The target is muconolactone Delta-isomerase from Actinomycetes.

Target sequence: MDFLVEIAVALPAGMPVAERAALLERERQRGSELRAAGTLERIWRLPGRLANVGIWTTPDAEALHAALTSLPVWPHAEITVTVLARHPLEGALDGEDRAAG

Starting minibinder sequence: HERKRMIEKAQEGLEEIEEVLGDKLDEAYVKKFALKNMAEEAEEEGSKKAEELKEKVEKVQELINKLKKPRDAVVDALEKLEKMQ

Structure prediction before any mutation:
């Protein structure tokens, strides 16, 4: 299943610099792991904000929730999820021209 | 205070450097994990490529370590500047 996920992070203003840096390093590593596994299929930075929007692919909503809550920034995150269904246009170009590939 | 303004300007410069280093680390970590996944798959298949892929993981880890050193120095400087306020 595919989901459109927006994540906006609001870290506490008084968070010590070292704690902020450590949290974001753990977030970098976990997000990179999800990206490499294909769970996080695509991701875009939202300019001007500590935020991103991405396409997440998981077997079901429970797997998506587990993946999202595994993010170190989860306690500080505002998350919007939109469930996506396959559109017929995605199948309109059959895969015959991918034979050599 | 002029001292406070100078400290804030230094923090802004260091934060910009931290962001650039963070972006480079993002790219390196994704590459590292992708290569690790490929190496694990190759090893399960008994492919000779497994050793080549492990060498690539090590090279990316070296890049990560080279990026983390200046990033950690920037974080240390930011921590010290915060304590001066």
């Amino acid at each position: 299943m595919d989901f459109l996920v927006e994540i906006a992070v609001a870290l506490p203003a008084g968070m010590p610099v070292a704690e902020r840096a450590a949290l974001l390093e753990r977030e970098r590593q976990r997000g990179s792991e999800l990206r490499a596994a294909g769970t996080l299929e695509r991701i875009w930075r939202l300019p001007g904000r500590l935020a991103n929007v991405g396409i997440w692919t998981t077997p079901d909503a429970e797997a998506l929730h587990a993946a999202l809550t595994s993010l170190p920034v989860w306690p500080h995150a505002e998350i919007t999820v939109t469930v996506l269904a396959r559109h017929p246009l995605e199948g309109a170009l059959d895969g015959e021209d991918r034979a050599a590939g | 205070h002029e001292r406070k303004r100078m400290i804030e300007k230094a923090q802004e410069g260091l934060e910009e450097i931290e962001e650039v280093l963070g972006d480079k680390l993002d790219e390196a970590y994704v590459k590292k994990f992708a290569l690790k996944n490929m190496a694990e798959e190759a090893e399960e298949e008994g492919s000779k490529k497994a050793e080549e892929l492990k060498e690539k993981v090590e090279k990316v880890q070296e890049l990560i370590n080279k990026l983390k050193k200046p990033r950690d120095a920037v974080v240390d400087a930011l921590e010290k500047l915060e304590k001066m306020q």

All structures and binding effects described here were inferred by computation, not observed in experiments.

## Candidate 1: D26M, Y29R, R71Y

Together, the binder mutations D26M, Y29R and R71Y were predicted to destabilize the complex severely. In the starting design, D26 formed a salt bridge with target R28, and R71 formed one with target E25. Y29 hydrogen-bonded to that same glutamate and lay against target E25, R28 and Q29. The candidate had no reliable binding arrangement, and the damage could not be assigned to any one mutation.

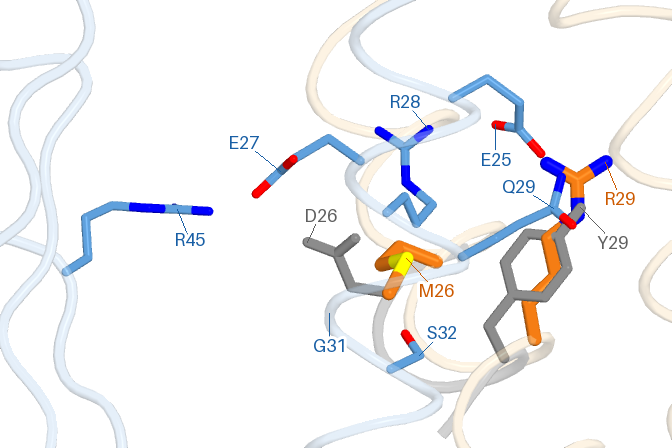
Y29R and D26M, laid onto the earlier design's pose, are shown near target E25, R28, Q29 and S32, with old side chains gray, new ones orange and target residues blue. These views use one predicted model apiece and draw its polar contacts as dashes; some don't hold up in repeat predictions, and the text doesn't count them.

## Candidate 2: E19P

E19P was predicted to impair binding greatly. Binder E19 only grazed target R45, and proline made no lasting contact. Proline lacks the backbone NH needed for helical hydrogen bonding, so it may have distorted the binder's first helix.

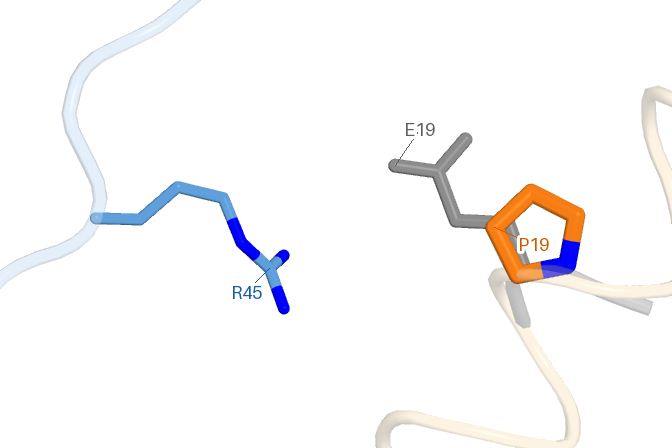
E19P is shown with target R45.

## Candidate 3: L25F

L25F was predicted to destabilize the complex. Both leucine and phenylalanine rested against target R28, and an unfavorable approach between binder R71 and that arginine disappeared. These contacts did not explain the setback.

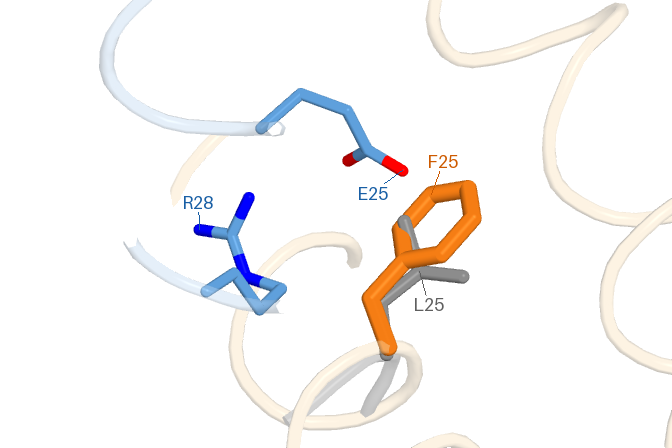
L25F is shown with target E25 and R28.

## Candidate 4: E82L

With E82L, binding was predicted to be greatly impaired. Either side chain, on the binder's second helix, only brushed target V17, while binder V75 gained contact with that valine. Nothing in these contacts accounted for so large a loss.

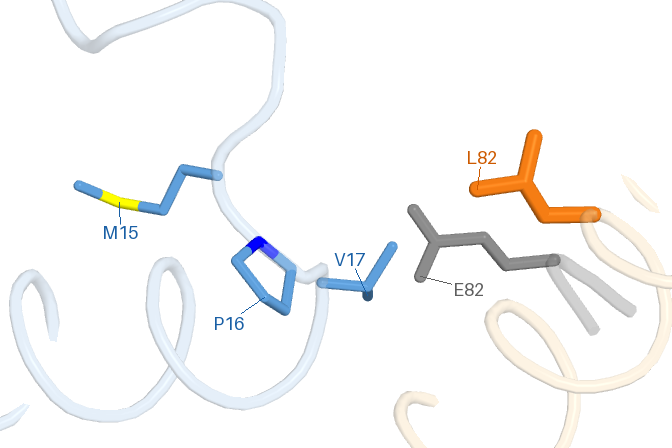
E82L is shown with target M15, P16 and V17.

## Candidate 5: G22A

G22A was predicted to destabilize the complex sharply. The backbone of binder G22 had hydrogen-bonded to target R28, and with alanine no dependable pose emerged. Even a methyl group may have obstructed this close approach.

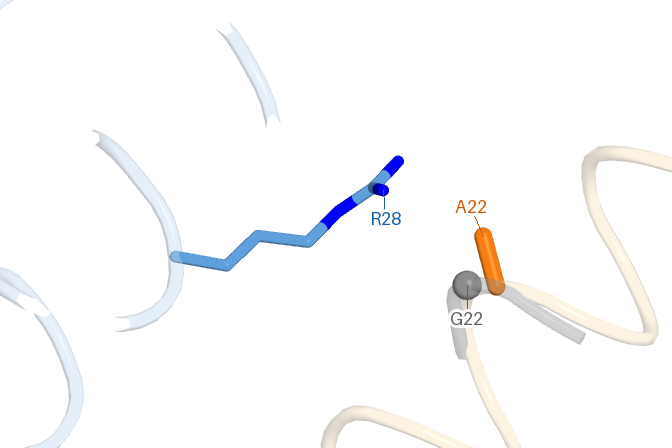
G22A is shown with target R28.

## Candidate 6: Y29W

Y29W was predicted to impair binding severely, leaving the binder's placement uncertain. Tryptophan is aromatic too, but it is bulkier and lacks tyrosine's hydroxyl. It probably could not reproduce both the fit along target E25, R28 and Q29 and the hydrogen bond to E25.

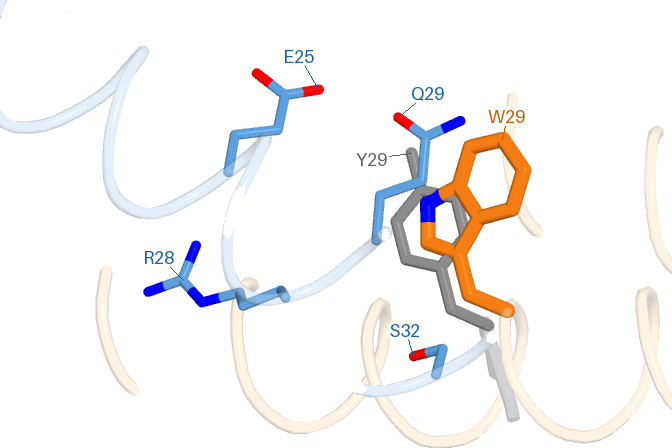
Y29W is shown with target E25, R28, Q29 and S32.

## Candidate 7: E15Y

E15Y was predicted to improve binding. Binder E15 had no persistent target contact, whereas tyrosine just reached target V17. A ring suits a nonpolar neighbor, although so light a touch was an incomplete explanation. This candidate became the parent sequence, the best so far and the basis for further mutations.

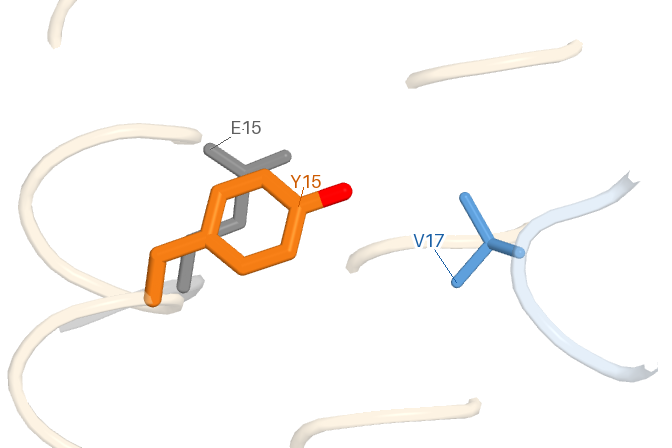
E15Y is shown with target V17.

## Candidate 8: D23T

A large destabilization of the complex was predicted for D23T. Binder D23 formed a salt bridge with R45, on a target strand, and neutral threonine held no contact in its place. The charge pair probably anchored this part of the first helix.

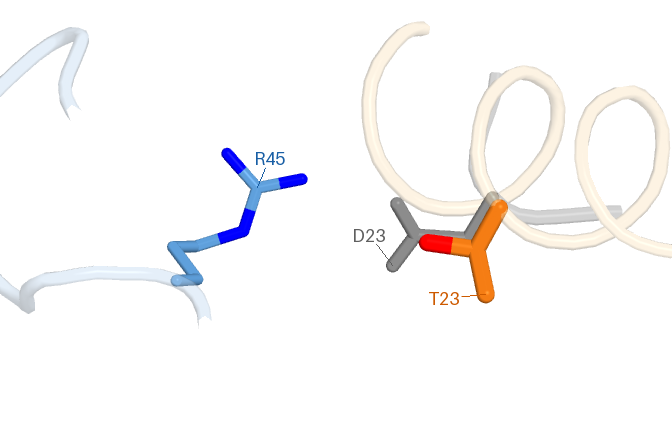
D23T is shown with target R45.

## Candidate 9: F33Y

F33Y was predicted to leave binding essentially unchanged. Both rings lay against target Q29, S32 and E33, suggesting that the ring did the work and the hydroxyl added little. The parent sequence kept F33.

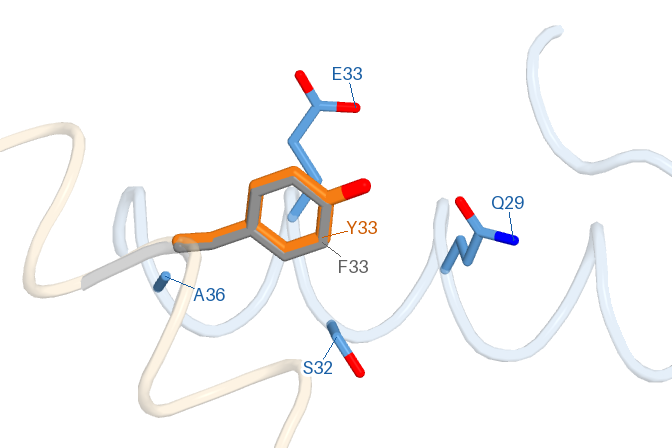
F33Y is shown with target Q29, S32, E33 and A36.

## Candidate 10: D26E

D26E was predicted to stabilize the complex. The longer glutamate still leaned on target R28 but exchanged its salt bridge for a backbone hydrogen bond with target S32. Binder E18 now paired with R28, and binder R71 hydrogen-bonded to the backbone of target A21. Meanwhile, binder G22 and L25 lost their contacts with R28, and binder K68 lost a salt bridge to target E25.

One extra methylene thus reorganized the interface, and the benefit probably came from the new arrangement as a whole. D26E joined E15Y in the parent sequence.

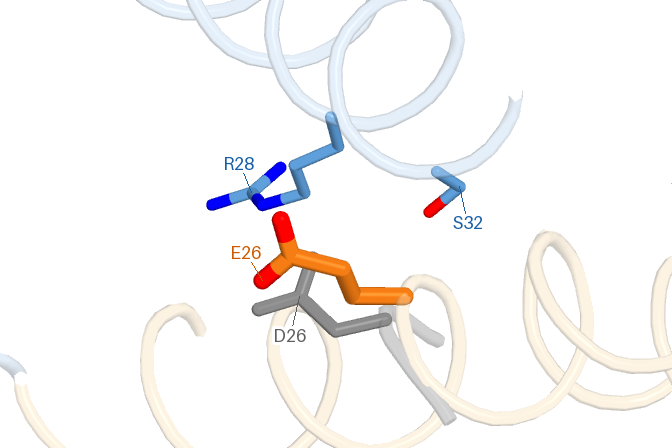
D26E is shown with target R28 and S32.

## Candidate 11: Y29K

Y29K was predicted to impair binding greatly. Lysine formed a salt bridge with target E25 but lost tyrosine's packing along the target helix, and binder V30 came away from target S32 and R35. New contacts, including binder Y15 with target R20 and binder D23 with target R28, apparently could not compensate. A complementary charge seemed a poor substitute for a fitted ring.

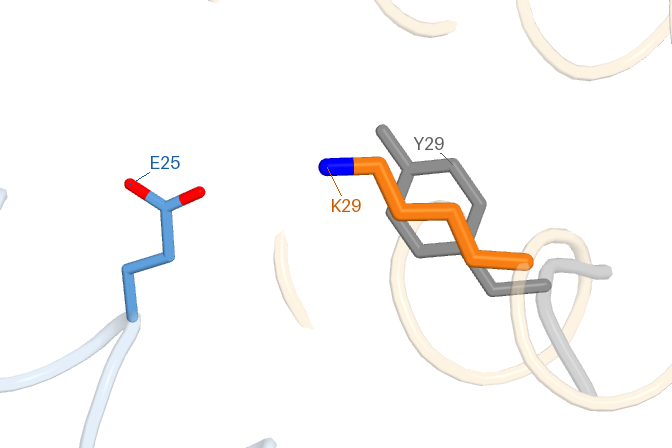
Y29K is shown with target E25, with the old binder laid onto the new pose.

## Candidate 12: D23F

D23F was predicted to destabilize the complex substantially. The salt bridge to target R45 vanished and phenylalanine found no steady partner, although binder R71 paired with target E25. Small and large neutral replacements had now both fared badly, pointing to the importance of D23's charge.

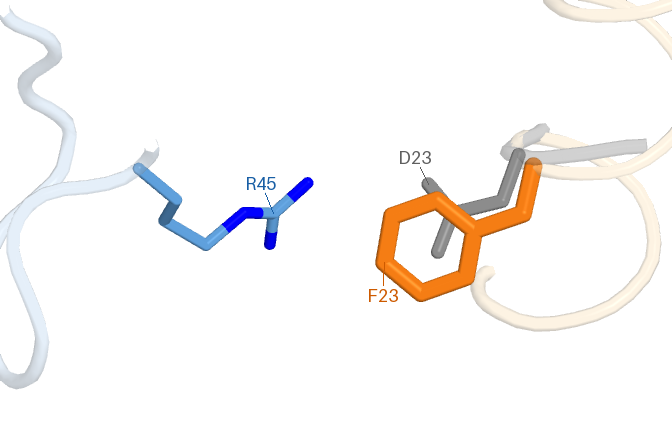
D23F is shown with target R45.

## Candidate 13: Y29R

On its own, Y29R was predicted to impair binding severely. Arginine could in principle pair with target E25, but no credible pose was found without the tyrosine's packing and hydrogen bond. This mutation might therefore have sufficed to undermine the first candidate, though the parent sequence differed.

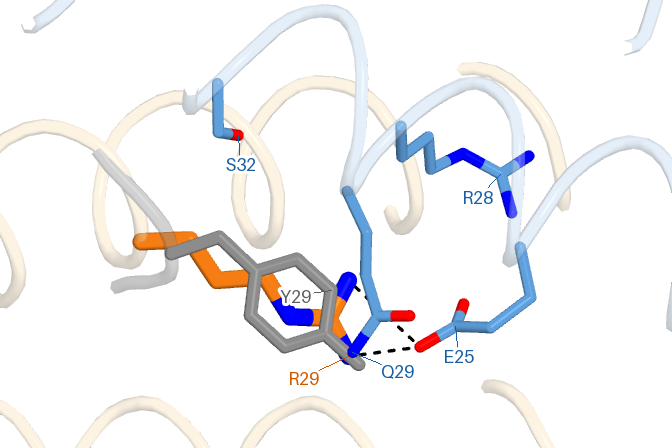
Y29R is shown with target E25, R28, Q29 and S32.

## Candidate 14: D23M, E26N, A34I

The combination of D23M, E26N and A34I was predicted to destabilize the complex greatly. It removed the charge paired with target R45, shortened and neutralized the residue touching target R28 and S32, and added bulk beside target A36. The pose became unreliable. Losing D23 was a plausible cause, but the effects could not be separated.

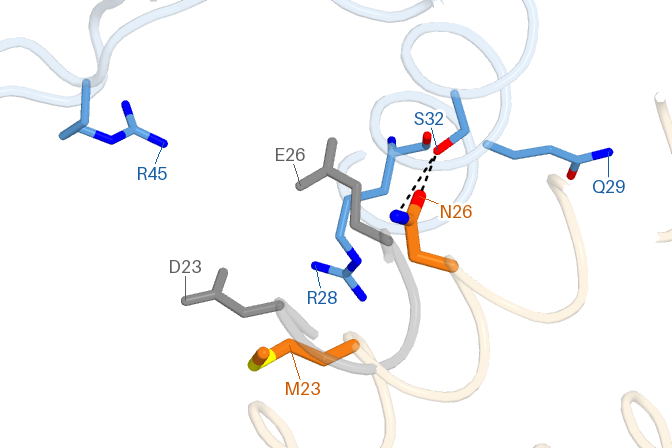
E26N and D23M are shown with target R28, Q29, S32 and R45.

## Candidate 15: V75F

Binding was predicted to be strongly impaired by V75F. Phenylalanine sat on target A21 as valine had, but binder R71 traded its hydrogen bond to that alanine's backbone for a salt bridge with target E25. The larger ring may have shifted the second helix out of a close fit.

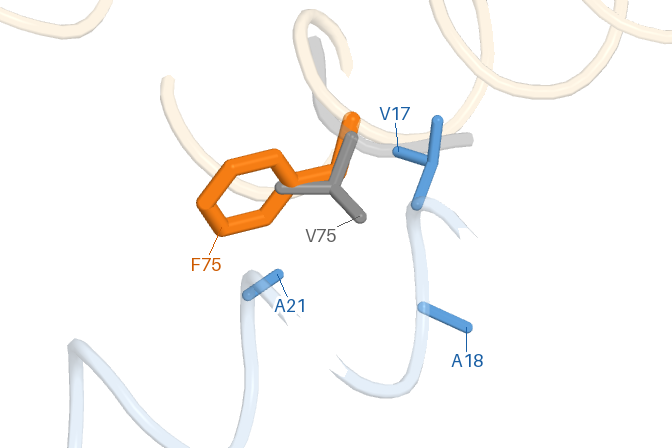
V75F is shown with target V17, A18 and A21.

## Candidate 16: V20A, R71W, E79V

V20A, R71W and E79V together were predicted to improve binding. Binder R71 had touched target A21 and bonded to its backbone, but sat near the like-charged target R28. Tryptophan gave up the bond, removed the repulsion and covered target A21 and E25. V79 settled onto target V17 and A18, which glutamate had only skimmed, while binder position 20 stayed out of contact. Binder V30 also reached target A36, and binder K68 regained its salt bridge with E25.

Nonpolar side chains plausibly suited this valine- and alanine-rich stretch of the target, though no mutation could be credited individually. All three entered the parent sequence.

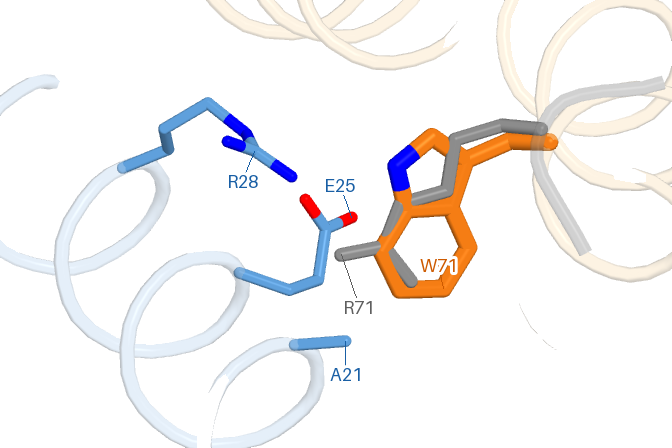
R71W is shown with target A21, E25 and R28.

## Candidate 17: Y29R, F33Y, E51K

A large impairment of binding was predicted for Y29R, F33Y and E51K combined. Binder R29 paired with target E25 and touched Q29, but lost tyrosine's packing on E25 and R28. Binder Y33 kept target S32 and E33 but not Q29, and position 51 remained out of contact. Binder V30 also left target A36, and binder K68 left E25. Given the earlier single mutations, Y29R was the likeliest cause.

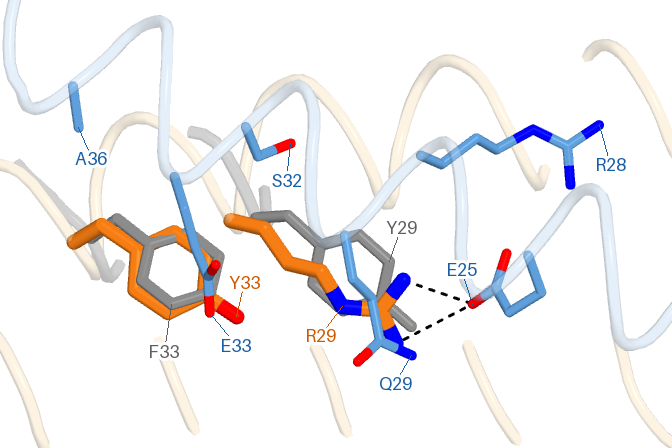
Y29R and F33Y are shown with target E25, R28, Q29, S32, E33 and A36.

## Candidate 18: Y29M, V75A, E82D

Y29M, V75A and E82D were jointly predicted to destabilize the complex severely. Methionine still touched target R28 and Q29 but lost E25, and alanine scarcely reached target A21. Binder E82 had been hydrogen-bonding to the backbone of target V17, whereas the shorter aspartate only rested against that residue. Binder E18 also lost its salt bridge to R28. Any of these losses could have contributed.

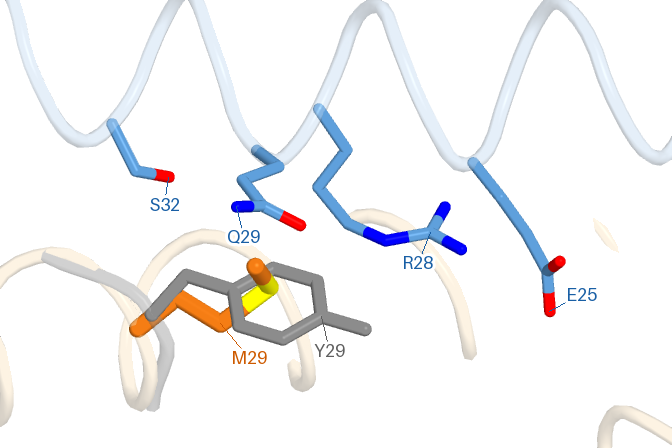
Y29M is shown with target E25, R28, Q29 and S32.

## Candidate 19: E18H

E18H was predicted to impair binding. Histidine gave up the salt bridge to target R28 and only brushed target A21. Binder L78 replaced V79 against target V17, and binder V30 lost target A36. A mostly neutral ring was probably a poorer partner for arginine than a carboxylate.

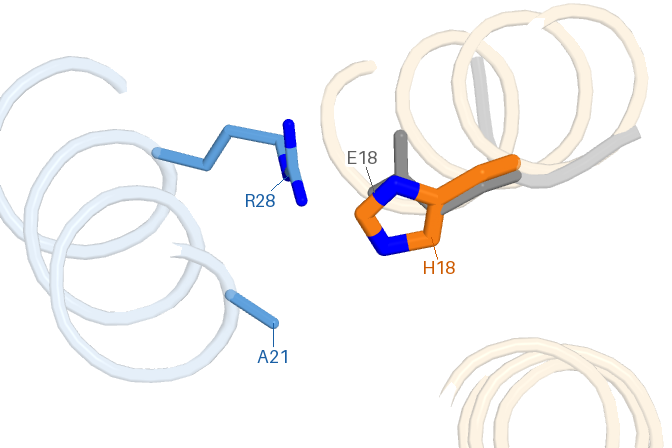
E18H is shown with target A21 and R28.

## The final design

Candidate 16 was the best overall, carrying E15Y, V20A, D26E, R71W and E79V. It had a confidently modelled interface and was predicted to improve binding greatly over the starting design.

Final sequence: HERKRMIEKAQEGLYEIEEALGDKLEEAYVKKFALKNMAEEAEEEGSKKAEELKEKVEKVQELINKLKKPWDAVVDALVKLEKMQ

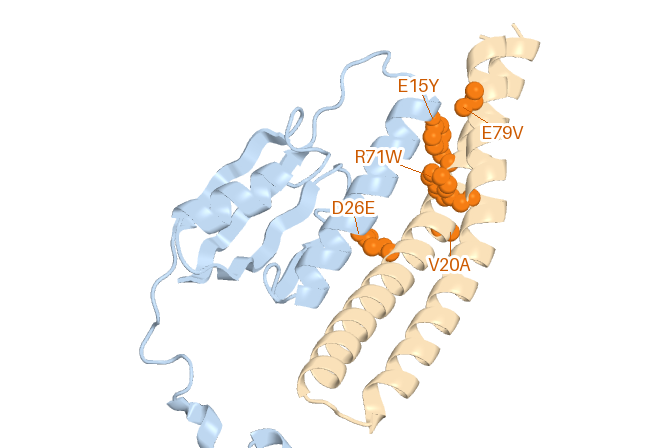
The whole final complex is shown with the target pale blue, the binder pale orange and side chains that differ from the start as orange spheres.

## What the target wants from a binder

On the binder's first helix, the predictions favored acidic E18 and D23 opposite target R28 and R45, and glutamate at position 26 between target R28 and S32. They favored tyrosine at 29, combining packing with a hydrogen bond to target E25. Binder V30 and a phenylalanine or tyrosine at 33 covered the target helix farther along, and tyrosine was preferred to glutamate at 15.

On the second helix, the favored design placed nonpolar W71, V75 and V79 over target V17, A18 and A21. Polar residues flanked them, with binder K68 pairing with target E25 and binder E82 bonding to the backbone of target V17.

The predictions argued against replacing binder Y29, removing the negative charge at 18 or 23, putting proline at 19 or leucine at 82, and adding bulk at 22, 25 or 75.